Q: The target is a glycosyl transferase family 1 domain-containing protein from the Parcubacteria group.

Target sequence: MKILITTGLSAGDVGGPAQYGPKLKNEFERLGHVVKISQYASIENALLKIWPSALWADKIIALDTFSVGVPSVLASRLFGKKILIRVGGDFVWSAYVNRTSEPLTLPGFYQKMPTLNLKERIIFFFTKMLINNADFLAFNTEWQRNIWEKFYKIPEHKSGVVRNFIPEKREGKLSTAKNFLWAGRLIPEKNPAILEKFRIDIATGESHEKVLDRIKNCYVAVSLAFTDICPNFILEALSFNKPFIMTRETGLGELFPLGGIFVDPLNIEEIENAIEKMLDNNVYNRYVEELKSVNLRHSWGELASEFIDIWKRL

Starting binder sequence: MSRRFFFASSASDFLDSLEDEFRAFLEDFKRSSGSDDDDDDEEEIDFLENFKDLLVQAAEIVLRRAR

A: All structures and binding outcomes here are computed predictions, not measurements.

Q: What do the binder edits F14Y and E44Q do?

A: Predicted affinity falls. The edits add a hydroxyl in helix 1 and remove a charge in helix 2. Neither design is placed reliably on the target, so contacts cannot explain the loss. The start remains the reference, the best design so far, on which each step builds.

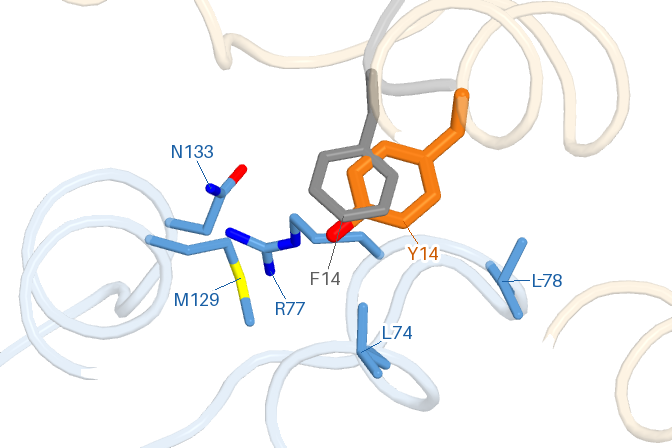
F14Y is shown with target L74, R77 and L78, with the old side chain gray, the new one orange and target residues blue. Here and below, any dashes link polar atoms that lie close in one sampled model; the description keeps to bonds found in a majority of the models.

Q: What about S10K with F29Y?

A: This step is a predicted gain, and both edits enter the reference. The binder now has a defined position, with Y29 in helix 1 against target L118 and R121, while K10 makes no lasting contact. That hints at a role for the tyrosine, though neither edit is isolated.

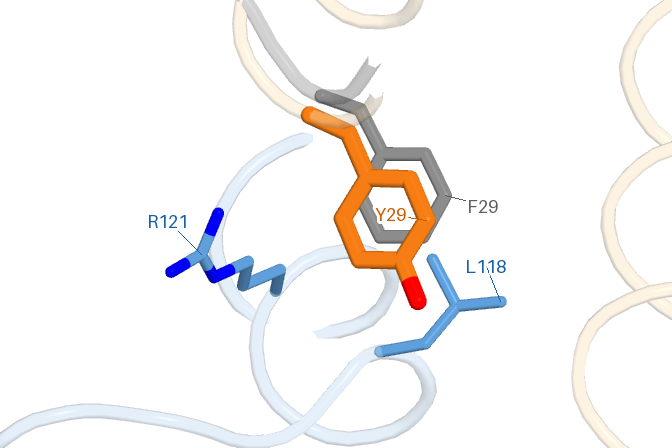
F29Y is shown with target L118 and R121.

Q: How do F25I, D41A and A58P fare?

A: Predicted affinity decreases sharply. In the reference, binder F25 lies against target R121, I122 and F125, D41 against target L118, and A58 against target W51. The variant has no reliable placement. Losing a broad aromatic face could matter, as could a proline disrupting helix 2.

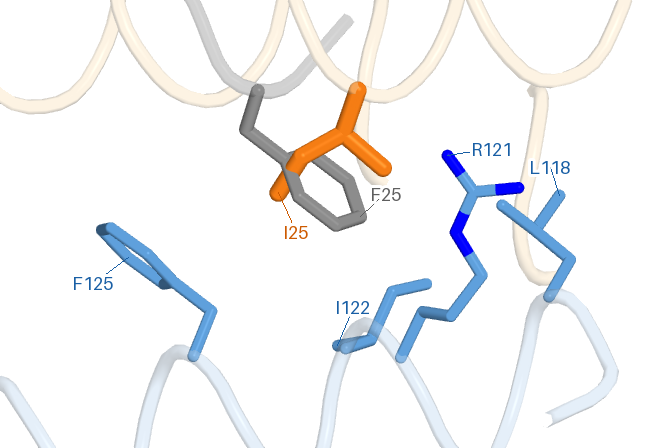
F25I is shown with target R121, I122 and F125.

Q: And L18E, D41L and E44I?

A: They bring a large predicted loss, leaving the binder's position unresolved. In the reference, binder L18 touches target F125, while binder D41 and E44 touch target L118. A charge beside the phenylalanine ring may cost more than the new hydrophobic side chains can return.

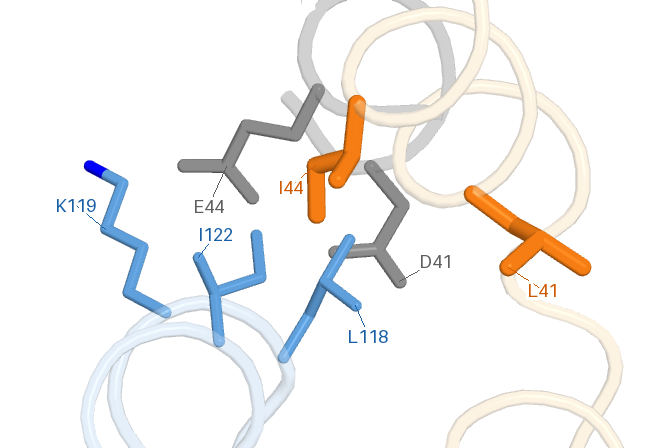
E44I and D41L are overlaid on the reference pose beside target L118, K119 and I122.

Q: What happens with F7L, F14Q and Y29F, all in helix 1?

A: The combination is computed to be strongly unfavorable, with no clear binding arrangement. Binder F7 ordinarily meets target L78, and F14 sits among target L74, R77, M129 and N133. Glutamine may be too polar for that partly oily patch, but Y29 also loses its hydroxyl near target R121, so the cause is uncertain.

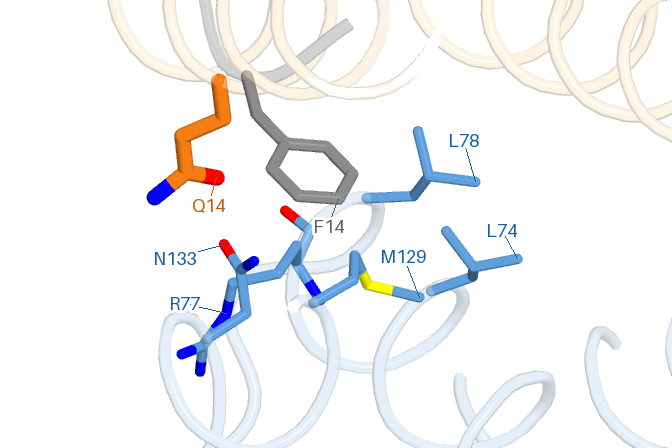
F14Q is shown with target L74, R77, M129 and N133.

Q: What follows from F7M, F25H and L55D?

A: Predicted affinity falls steeply, and no dependable complex emerges. Binder L55, in helix 2, rests on target L47, W51 and L74 in the reference. Burying aspartate there would probably be costly, since a charge must shed its surrounding water. The other edits also replace two contacting phenylalanines.

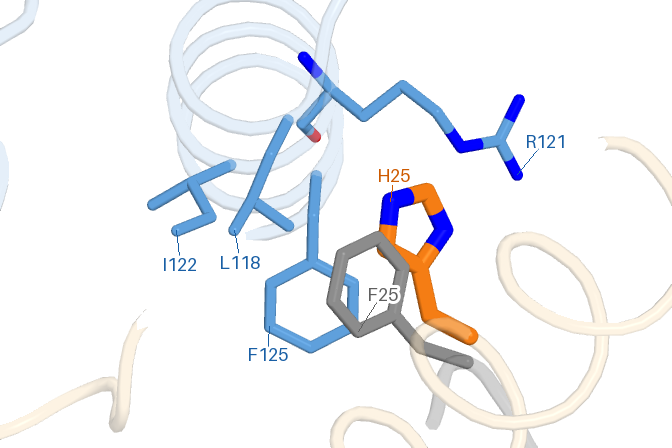
F25H is shown with target R121, I122 and F125.

Q: How about F22W, F25R and A58E?

A: The predicted loss is large, and the new contacts cannot be assigned. Binder F22 lies against target F125 and F126, where tryptophan may be too bulky. The other edits would put a positive charge near target R121 and a negative one against target W51, both plausible penalties.

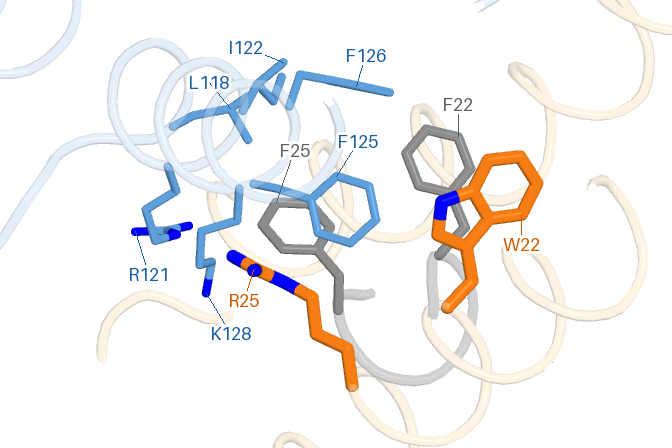
F25R and F22W are shown with target R121, F125 and F126.

Q: What does F14V do alongside E44Q?

A: Predicted affinity decreases greatly, and the binder loses its defined position. Short, branched valine may not reach across target L74 and M129 as F14 does, and it favors helices less. The edit at binder position 44, beside target L118, could also contribute.

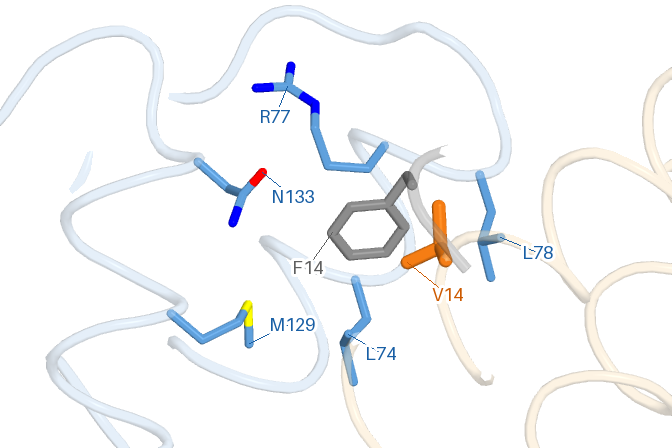
F14V is overlaid on the reference pose beside target L74, R77 and M129.

Q: And F22V, S32Y, E44Y and L55V together?

A: This step is computed to be unfavorable, with no trustworthy placement. The valines shrink side chains facing target F125 and W51, while the tyrosines replace a serine hydrogen-bonded to target R121 and a glutamate touching target L118. Reduced hydrophobic coverage is one possible reason.

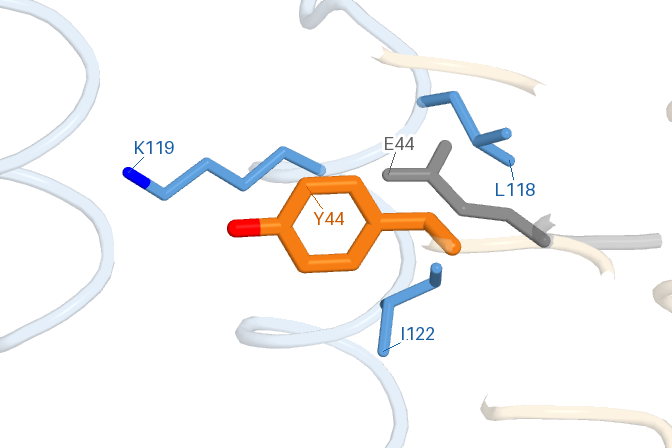
E44Y is shown with target L118, K119 and I122.

Q: What comes of L18M, F22Y and E44F?

A: Predicted affinity is essentially unchanged, so the reference stays. The binder shifts: position 18 trades target F125 for F126, position 22 keeps only F125, and position 44 moves from target L118 to I122 and F126. Binder F25 gains target F124 and K128 but leaves I122, Y29 swaps target L118 for a hydrogen bond to the L116 backbone, and binder L15 leaves target L78. These exchanges seem to cancel.

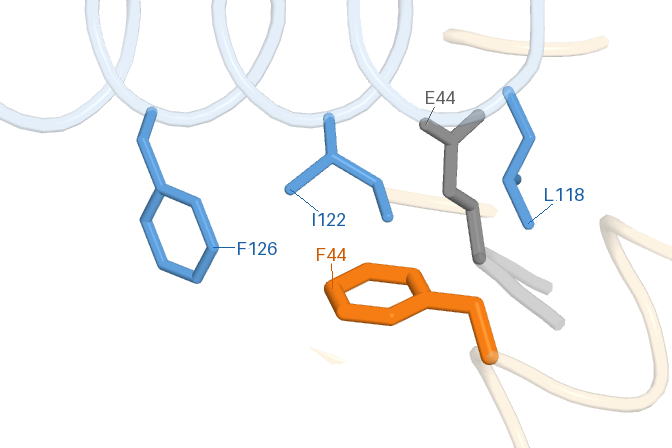
E44F is shown with target L118, I122 and F126, with the old binder overlaid on the new pose.

Q: What if F14Y and E44Q are applied to the present reference?

A: Predicted affinity falls sharply, and the placement becomes uncertain. The added hydroxyl may fit poorly where F14 meets target L74 and M129. However, E44Q accompanies both F14Y and F14V, so its effect cannot be separated from theirs.

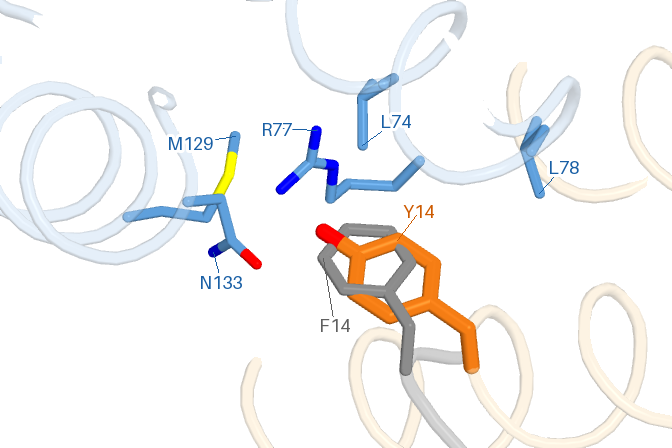
F14Y is shown with target L74, R77, M129 and N133.

Q: How do L26M, S33H and V62S compare?

A: Predicted affinity rises, and all three join the reference. Binder M26 reaches target R121 and I122, where leucine has no persistent contact, perhaps because methionine is longer and more flexible. Position 33 still has no steady partner. Binder V62 rests on target W51 and P52, whereas S62 only grazes that area. The binder also shifts, bringing its F22 onto target I122 and its F25 onto target F124 and K128, while giving up some contacts with target L78 and N133.

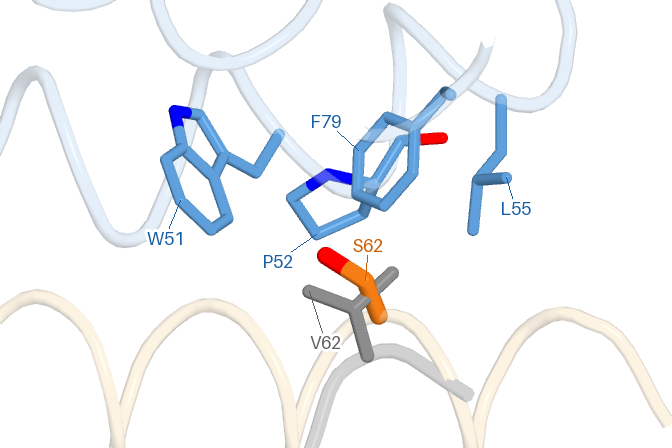
V62S is shown with target W51, P52, L55 and F79.

Q: What about K10H, F22D, D40L and E44K?

A: They are computed to be highly unfavorable, leaving no settled arrangement. Aspartate replaces a ring lying on target I122 and F125, and D40L removes a salt bridge to target R121. Either could be costly. Binder K10 and E44 also touch the target in the reference, at L78 and L118 respectively.

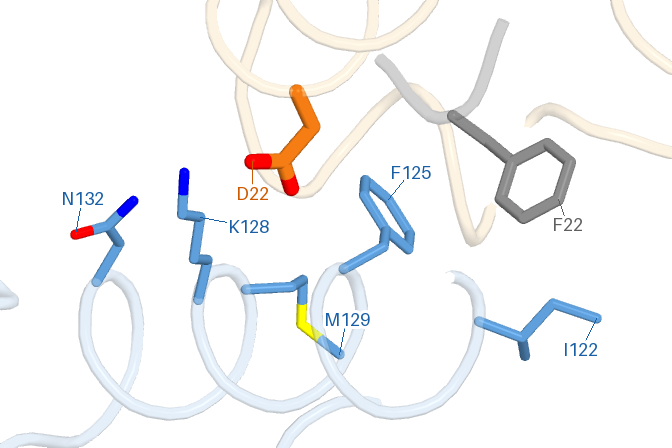
F22D is overlaid on the reference pose beside target I122 and F125.

Q: And F51V, L55V, A59L and S62V, all in helix 2?

A: The result is a large predicted loss, without a reliable complex. Binder F51 spans target L47, L74 and F126, and binder L55 covers target L47 and W51, so valines may leave gaps. Meanwhile, enlarging binder A59 and S62 could crowd target W51.

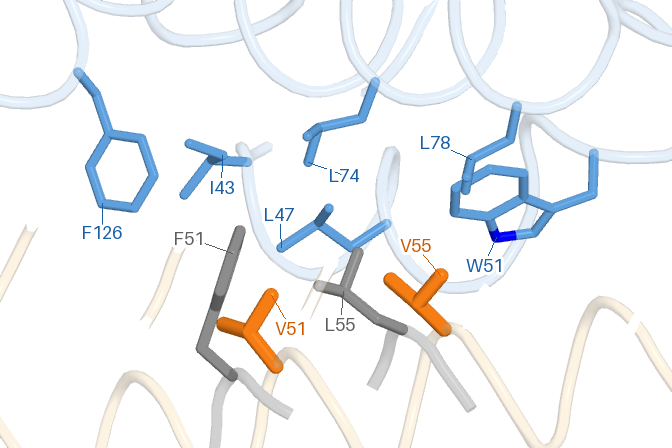
F51V and L55V are shown with target L47, W51, L74 and F126.

Q: What do F14M, L55M and A66L give?

A: Predicted affinity increases greatly, making this the reference. Binder M14 keeps target L74 and L78 and exchanges R77 for W51, while M55 retains target L47 and W51. Binder L66 sits against target L55, which alanine only brushes. Elsewhere, binder K10 hydrogen-bonds to the backbone of target R77, A11 meets target L78, and L18 meets target F126. Flexible methionines and a longer side chain at 66 may fit this hydrophobic surface better, though no edit earns the credit alone.

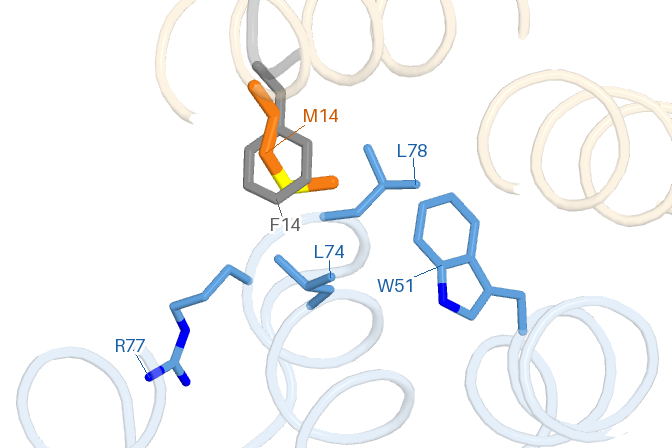
F14M is shown with target W51, L74, R77 and L78.

Q: How do F7L, S35L, E44A and Q57E fare?

A: They are computed to be favorable and are carried forward. In the binder's loop, L35 reaches target T115, where serine has no stable contact. Binder E57 lies more fully against target L48 than glutamine does. L7 keeps target L78 and F79, and A44 keeps target L118. Binder M26 and E43 also gain L118, and F25 gains target R121, while L18 leaves target F126. Broader coverage may explain the gain, and F7L is evidently tolerated in this setting.

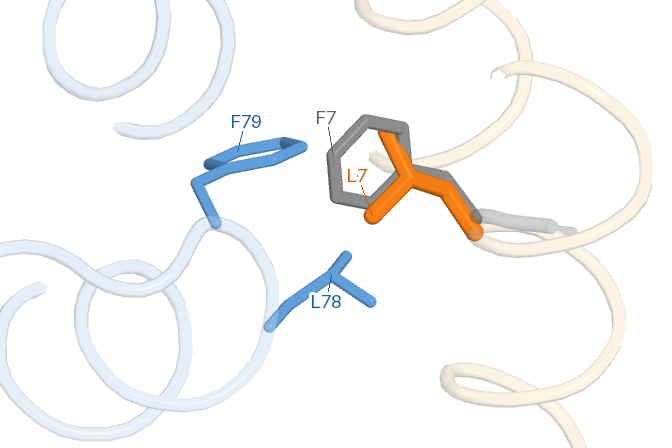
F7L is shown with target L78 and F79.

Q: Which design is best overall?

A: The one from that step, a large predicted gain over the start, with a confidently modelled interface. It carries F7L, S10K, F14M, L26M, F29Y, S33H, S35L, E44A, L55M, Q57E, V62S and A66L.

Final sequence: MSRRFFLASKASDMLDSLEDEFRAFMEDYKRSHGLDDDDDDEEAIDFLENFKDLMVEAAEISLRRLR

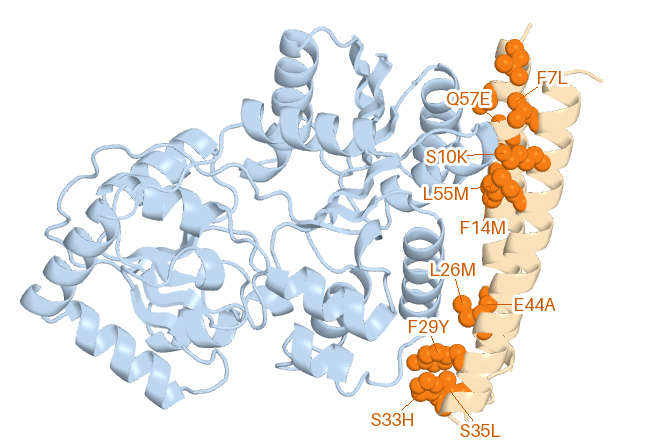
The final complex shows the target in pale blue and the binder in pale orange, with side chains that differ from the start as orange spheres.

Q: What does this target want from a binder?

A: The predictions favor two helices covering a broad hydrophobic surface. In helix 1, they favor aromatic rings at 22 and 25 against target F125, hydrophobic side chains at 7 and 18, and methionines at 14 and 26, facing target L74 and I122 respectively. In helix 2, they favor phenylalanine at 51 and methionine or leucine at 55 around target L47, W51 and L74. Small alanines at 58 and 59 lie against target W51, and leucine at 66 reaches target L55.

Polar groups appear useful where they have partners: binder D40 pairs with target R121, Y29 hydrogen-bonds to the backbone of target L116, and K10 to that of target R77 and L78.

The predictions disfavor designs with charges at binder positions 18, 22, 25, 55 or 58, valine at 14, 22, 51 or 55, tyrosine or glutamine at 14, or proline at 58. Because every step combines edits, these preferences for individual positions remain inferences.